The starting design is a 119-residue nanobody, modelled with its three CDR loops and part of its framework resting against a type IV restriction endonuclease Mrr domain-containing protein from Thermoprotei. All structures and outcomes here are computed, so experiments could tell a different story.

Target sequence: MKEKSSSLNFLEMMLTVNRFQLLSALKKLDGIEVMEDSVKVDNRVKLVISALKIGINPKTISKYLDWKEFEDEVARIFEEAGFIIAKNFRTNEPKRTETDIIALKEGIVLAIDCKHWDLSKSIASSYKNAALKHVERVAKLIESEKFMKWLVKWETKRDILVVPVLITLSSRPGGFINGVISVPISYISNFAQNMDVWIDQAGQFNVEIKRVTISKLPRP

Starting nanobody: EVQLVESGGGVVQPGGSLRLSCAASGSTFSGLYMAWYRQAPGKQRELVALISSLGNTYSADSVKGRFTISRVNAKDTVYLQMNSLRPEDTALYYCYMDEGRNSDGPEYWGQGTLVTVSS

Numbering runs sequentially along each chain and follows no antibody scheme. The binder's Y33, L47, L50 and Y58 gather around a hydrophobic patch formed by the target's I84 and W154. On one side, CDR2 meets the helix carrying target E79 and E80. CDR3 reaches the target strand containing I85, K87 and F89, while its acidic D98, D104 and E107 pair with the target lysines K153 and K146.

What does G100R, in CDR3, do to binding?

Prediction: Binding is greatly reduced, and the edit is dropped. The glycine only grazes target I85 and A86, and the arginine variant cannot be placed on the target with confidence. A long, charged side chain may not fit here, or the loop may need glycine's unusual backbone freedom.

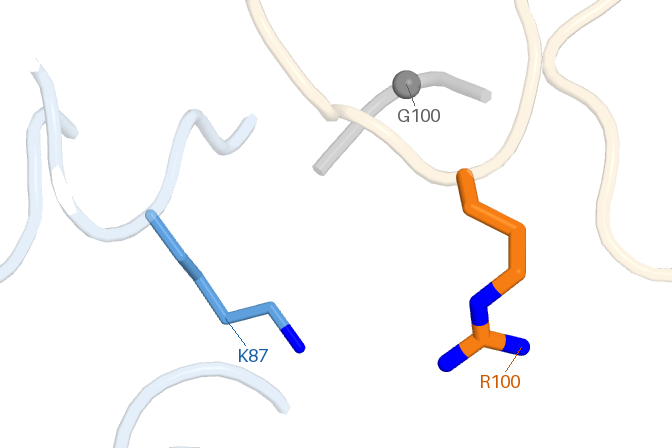
G100R near target K87, with the old side chain in gray, the new one in orange and target residues in blue. In every panel, a dashed line is a polar contact in that particular model; the text counts only contacts that most of the models share.

Would L54G, in CDR2, hurt the binder's grip?

Prediction: Yes, it would weaken binding sharply, so the leucine stays. L54 lies against target E79 and E80, and without it the model finds no reliable docking. Glutamates have nonpolar stems beneath their charged tips, and leucine probably covers these. Glycine offers no such surface and may also loosen the loop.

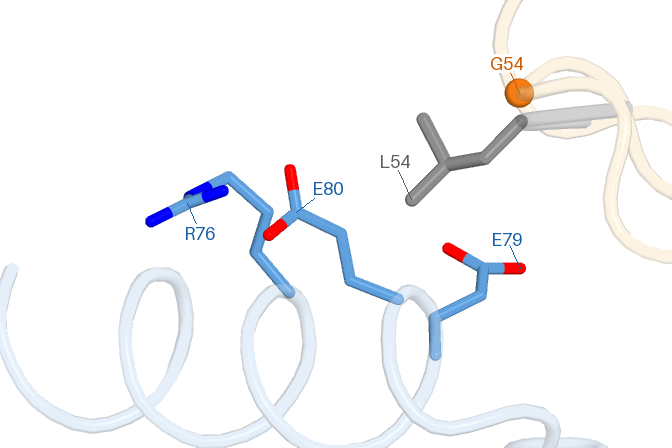
L54G beside target R76, E79 and E80.

Where does Y33R+E107D land relative to the best design so far?

Prediction: Below it, and neither edit is kept. Y33, in CDR1, hydrogen bonds to target E79 and the backbone of I85 while touching I84 and W154. E107, in CDR3, forms a salt bridge with target K153, which a shorter aspartate might struggle to reach. The variant's placement is too uncertain to read new contacts, and either edit could be responsible.

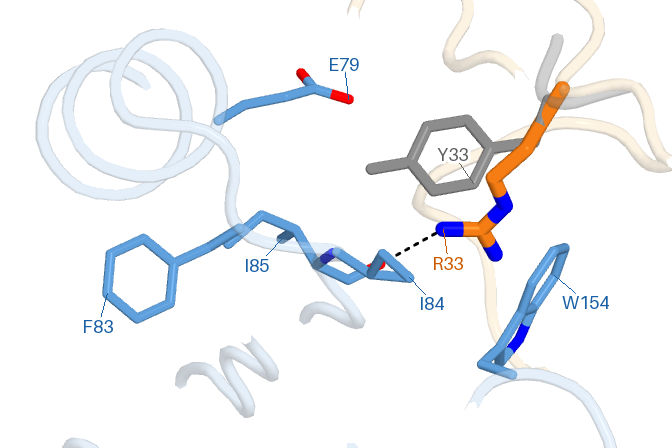
Y33R with target E79, I84, I85 and W154.

Would you keep G100S or drop it?

Prediction: Drop it; binding suffers. Even a small serine in place of the glycine beside target I85 and A86 leaves the complex poorly defined. With arginine also unfavorable, this suggests a tight space or a backbone shape that suits glycine. A residue can matter while making hardly any contact.

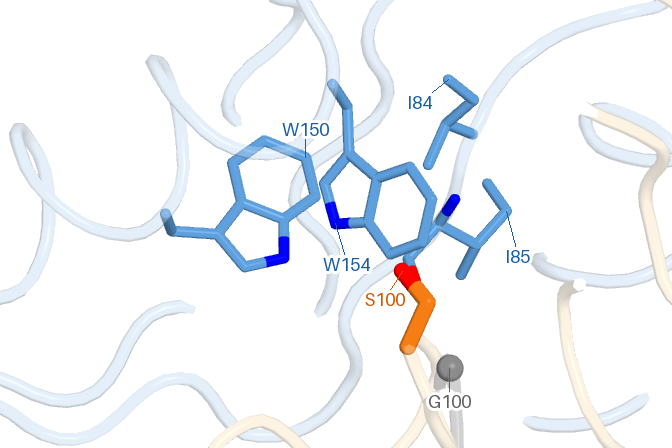
G100S among target I84, I85, W150 and W154.

Should we expect S103P, in CDR3, to bind less well than the best design so far?

Prediction: No, better binding is expected, and S103P is carried forward. Serine touches target F89, whereas proline rests against both F89 and A86. Its compact, nonpolar ring seems to suit these hydrophobic neighbors, and its restricted backbone may help hold the loop in shape.

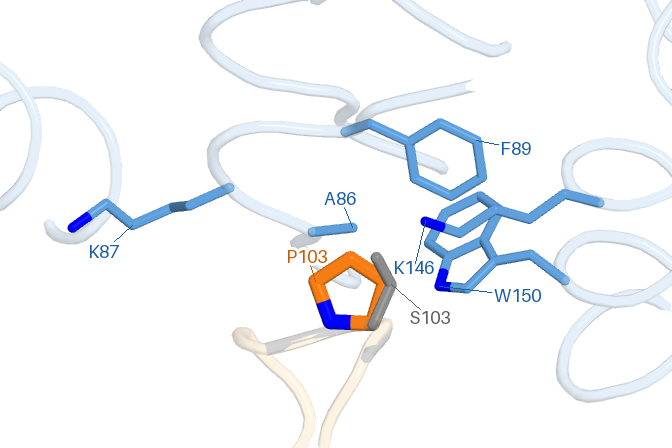
S103P near target A86, F89 and W150.

How does L50W, in CDR2, affect binding?

Prediction: Binding is enhanced, and L50W joins S103P in the best design so far. Tryptophan retains leucine's contacts with target I84 and W154 and adds a hydrogen bond to the W154 backbone. A broad ring system with its own donor plausibly fits this patch better than a purely hydrophobic side chain.

The surroundings shift too. Binder L47 now touches target E155, Y58 hydrogen bonds to that same glutamate, and framework R45 bonds to the backbone of target P220. Y33 loses its packing against target E79.

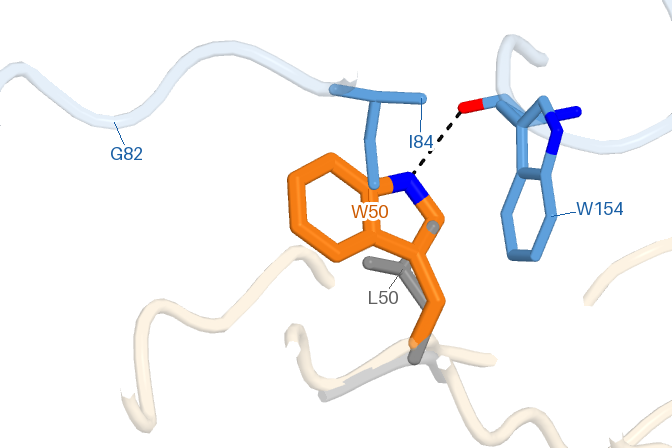
L50W with target G82, I84 and W154.

Would Y33F loosen the binder's hold?

Prediction: Yes, binding would weaken, so the edit is set aside. Phenylalanine still meets target I84 and W154 but lacks the hydroxyl that bonds to E79. Binder R45 also loses its bond to target P220, although R101 gains a salt bridge with target D72. One possibility is that a large ring with no polar group sits poorly so near E79.

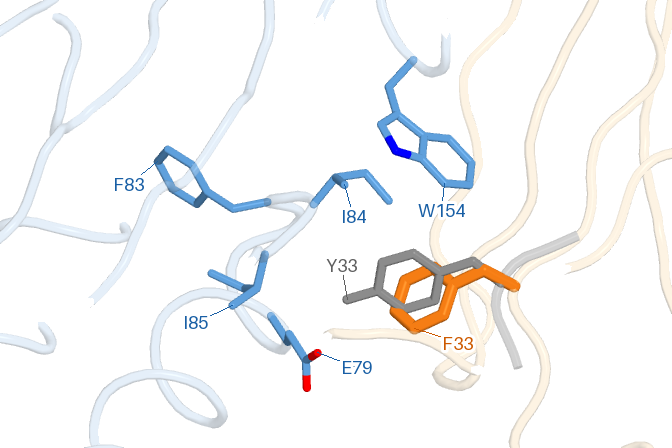
Y33F beside target E79, I84 and W154.

How does Y33A+Y58T compare with the best design so far?

Prediction: It falls below, and both tyrosines stay. Alanine at 33 reaches target W154 but loses I84 and E79. Y58, in CDR2, has been hydrogen bonding to target E155 and T156, while the shorter threonine only brushes T156 and E106. New salt bridges from binder D61 to target K157 and binder R101 to target D72 evidently do not compensate. Both edits remove contacts, so the cost cannot be assigned to one.

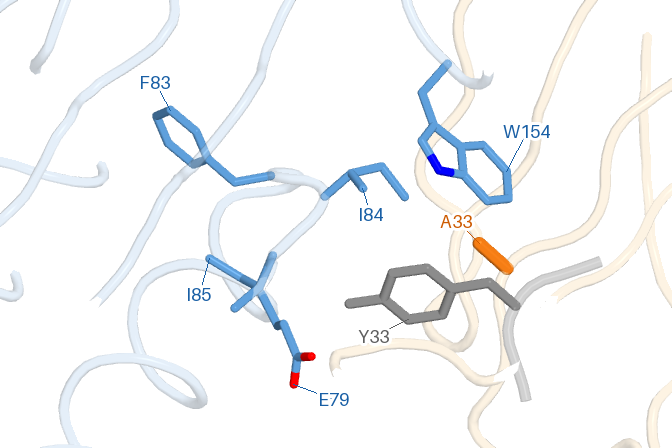
Y33A with target E79, I84 and W154.

Is Y33R on its own one to keep or drop?

Prediction: Either way; binding hardly shifts, and Y33 remains. Arginine lies against target I84 and W154, presumably through its long stem, and hydrogen bonds to the I85 backbone instead of E79. Elsewhere, binder R101 picks up target A75, while binder D98 loses its salt bridge with target K153.

This casts some suspicion on E107D in the earlier pair, but the design has since gained two edits, so the comparison is imperfect.

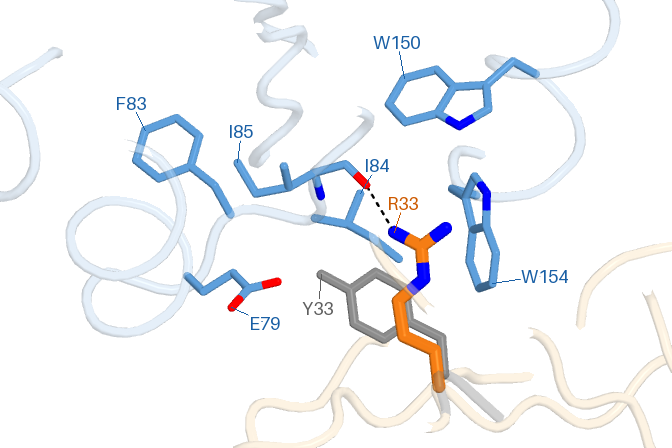
Y33R among target E79, I84, I85, W150 and W154.

Would one anticipate weaker binding from Y33H?

Prediction: No, comparable binding is anticipated, and the best design so far is unchanged. Histidine holds on to target I84 and W154 without the hydrogen bond to E79, and binder R101 again pairs with target D72. That hydrogen bond therefore looks dispensable. Phenylalanine makes the same direct contacts yet fares worse, a difference those contacts do not explain.

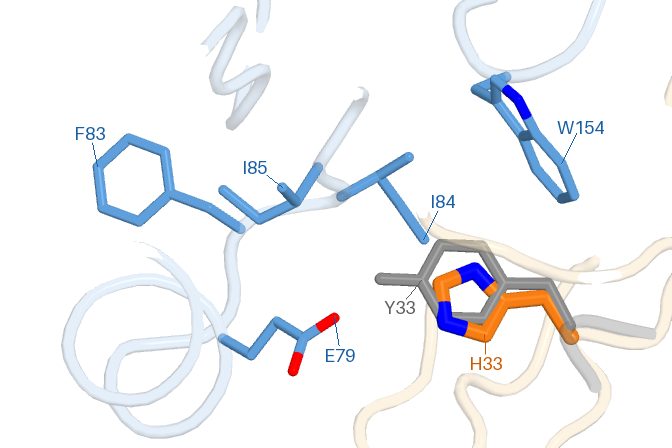
Y33H near target E79, I84 and W154.

What is the consequence of P103W for binding?

Prediction: A large reduction, so proline is retained. Replacing the small ring that sits against target A86 and F89 with tryptophan leaves no trustworthy model of the complex. The site may be too cramped for it, or CDR3 may miss proline's rigidity. Hydrophobicity alone does not seem to be enough.

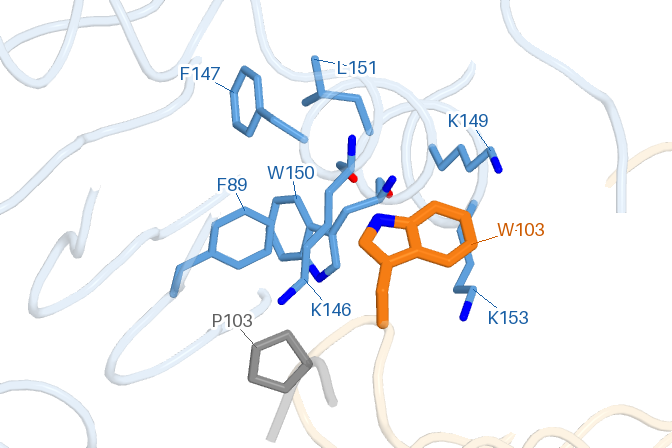
P103W among target F89, K146, W150 and K153.

Would W50A cost the binder some of its grip?

Prediction: Yes, it would weaken binding, and W50 stays. Alanine still touches target W154 but gives up I84 and the backbone hydrogen bond. The contacts that arrived with tryptophan, from binder R45, L47 and Y58, vanish too. Binder Y33 and S53 engage target E79 more closely, without making up the loss. This round supports the idea that W50 helps seat its neighbors.

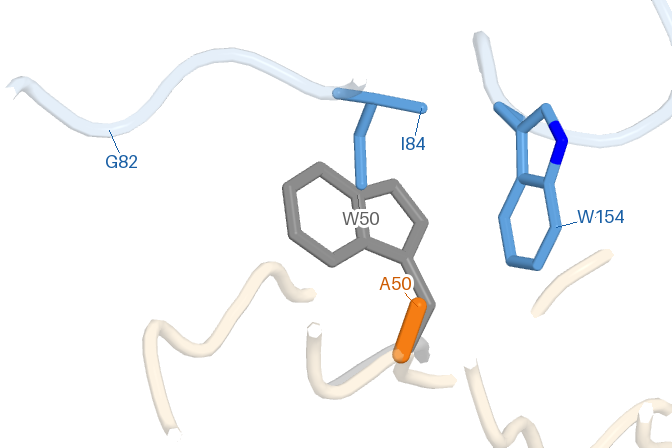
W50A with target G82, I84 and W154.

Where does Y58V stand against the best design so far?

Prediction: Below it, so the edit is discarded. Tyrosine hydrogen bonds to target E155 and to both the side chain and backbone of T156. Valine makes only glancing contact with T156, and binder R45 loses its bond to target P220. This target loop appears to reward a long side chain with a polar tip, and valine is short and nonpolar.

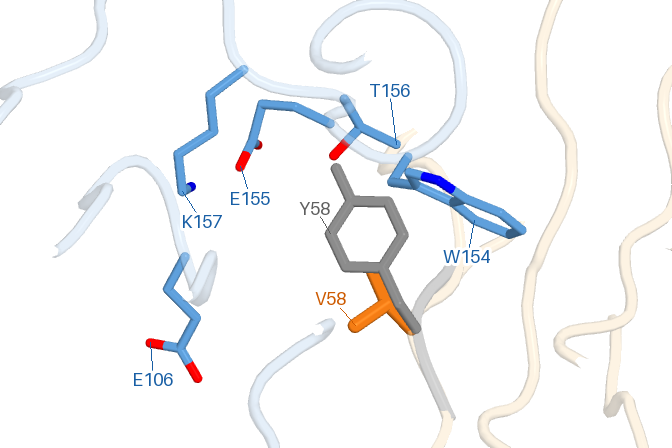
Y58V beside target E155, T156 and K157.

Should Y96F, in CDR3, be kept or dropped?

Prediction: Either would do, as binding is about the same; Y96 is left in place. Phenylalanine loses the hydrogen bond to target K153 but still lies against K153 and W154. Around target E79, binder Y33 and S53 gain contacts while R101 loses some packing. The ring seems to do the useful work at 96, with little help from the hydroxyl.

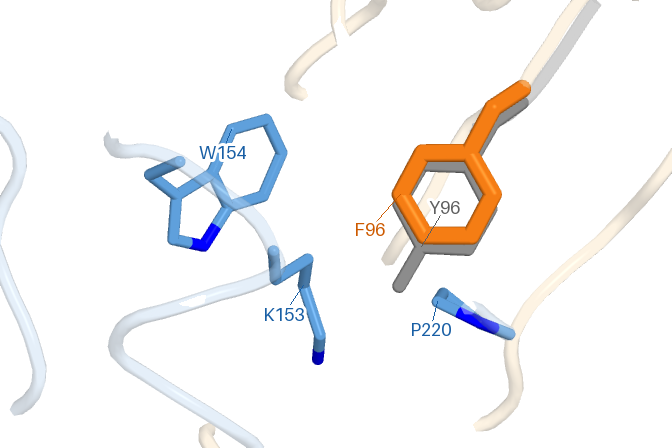
Y96F near target K153, W154 and P220.

Is Y58K+D98Y expected to bind less well than the best design so far?

Prediction: Yes, much weaker binding is expected, and neither edit survives. Lysine at 58 abandons the bonds to target E155 and T156 and merely skims E106. Tyrosine at 98 still touches target W154 but cannot replace aspartate's salt bridge with K153. Binder L47 and A60 also lose contacts with the E155–T156 loop, and Y96 loses its bond to K153. Two neighboring parts of the interface erode together, and their shares of the damage are unknown.

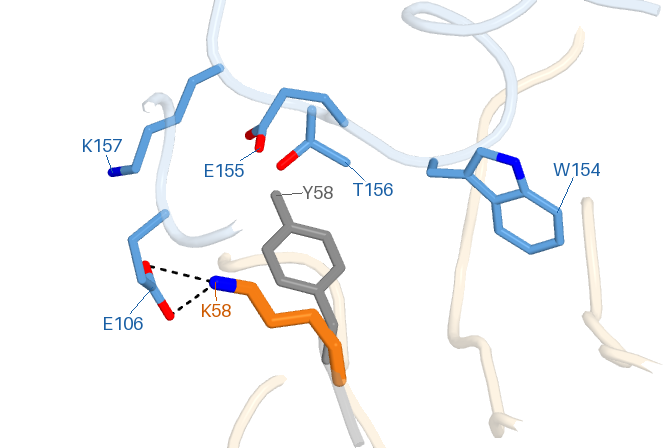
Y58K with target E106, E155 and T156.

What does L54Y+R101S mean for binding?

Prediction: Reduced binding, so the pair is dropped. Tyrosine at 54 covers target E79 and E80 as leucine does. Serine at 101, in CDR3, preserves contact with target I85 and K87, including the backbone hydrogen bond to K87. It removes a positive charge close to that lysine, but also forfeits arginine's salt bridge and packing with E79, where binder Y33 and S53 gain contacts. Losing arginine's reach is a plausible cause, though neither edit is tested alone.

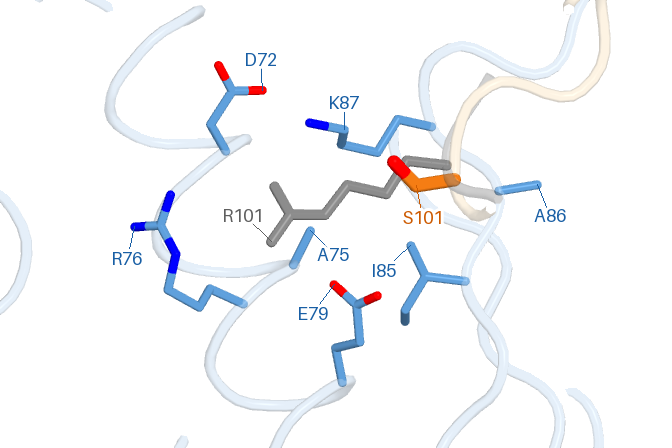
R101S with target D72, E79, I85 and K87.

Would R101P+P103G hurt the binder's hold on the target?

Prediction: Yes, binding would weaken severely, and both edits are rejected. Proline has neither arginine's charge nor a backbone NH, and position 101 loses target E79, I85 and K87, making a backbone hydrogen bond to W150 instead. Glycine at 103 leaves target A86 and F89 and only grazes W150 and K153. Binder N102 picks up the K87 backbone, while Y96 loses its bond to K153. Together, the edits appear to rearrange CDR3 along the target strand.

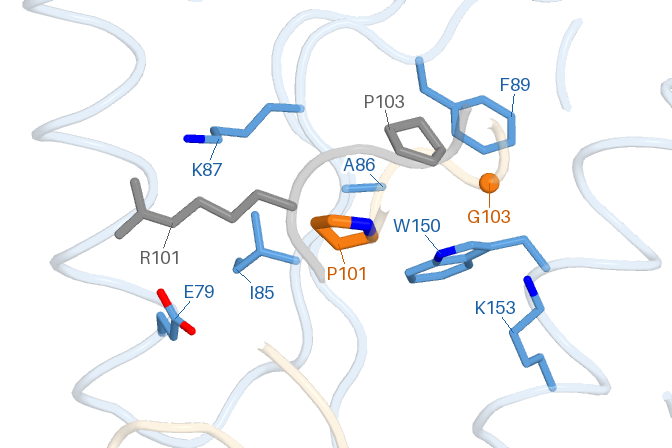
R101P+P103G among target E79, K87, F89, W150 and K153.

Where does G31N+Y33V, both in CDR1, land relative to the best design so far?

Prediction: Above it, and both edits are carried forward. Neither glycine nor asparagine at 31 makes a lasting target contact. Valine at 33 keeps I84 and W154 and gives up the bond to E79, while binder R101 gains target D72 and A75.

A compact hydrophobic residue may fit well here, or asparagine may influence the loop's shape; the pair does not separate these possibilities. R101's new contacts also appear in variants that bring no predicted gain, so they cannot be the whole explanation.

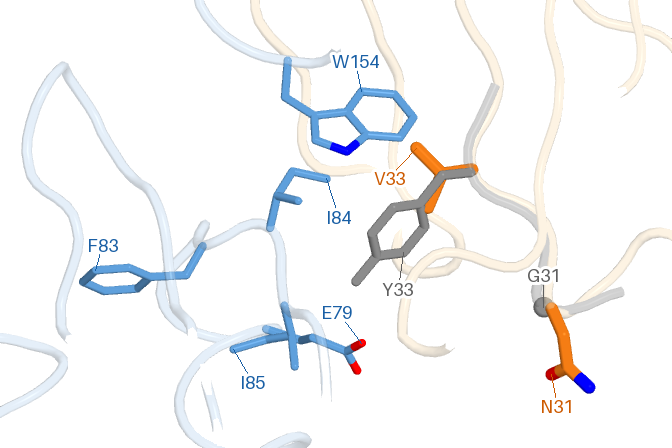
Y33V+G31N, with target E79, I84 and W154.

The best design overall is G31N+Y33V+L50W+S103P. It is predicted to bind far better than the starting nanobody, and its interface is modelled with confidence.

Final nanobody: EVQLVESGGGVVQPGGSLRLSCAASGSTFSNLVMAWYRQAPGKQRELVAWISSLGNTYSADSVKGRFTISRVNAKDTVYLQMNSLRPEDTALYYCYMDEGRNPDGPEYWGQGTLVTVSS

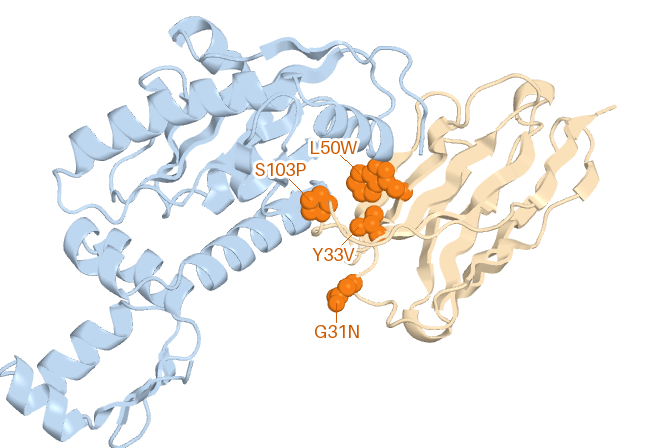
The final complex, with the target in pale blue, the binder in pale orange and side chains that differ from the start as orange spheres.

For this target, the predictions favor good coverage of I84 and W154, especially by a binder tryptophan at 50 that also bonds to the backbone. Position 33 is more forgiving: valine, alongside N31, fares best, and tyrosine, histidine and arginine are comparable, although phenylalanine falls short. Either tyrosine or phenylalanine serves at 96.

Around that center, they favor binder Y58 for bonding to target E155 and T156, L54 for covering the E79–E80 helix, and a compact proline at 103 against A86 and F89. The best model also retains binder R101 opposite target D72 and E79, and acidic residues at 98, 104 and 107 opposite K153 and K146, though these charges are never tested singly. The changes to avoid, on these predictions, are replacing G100, stripping the side chain at 50 or 54, shortening Y58, and putting a bulky residue at 103.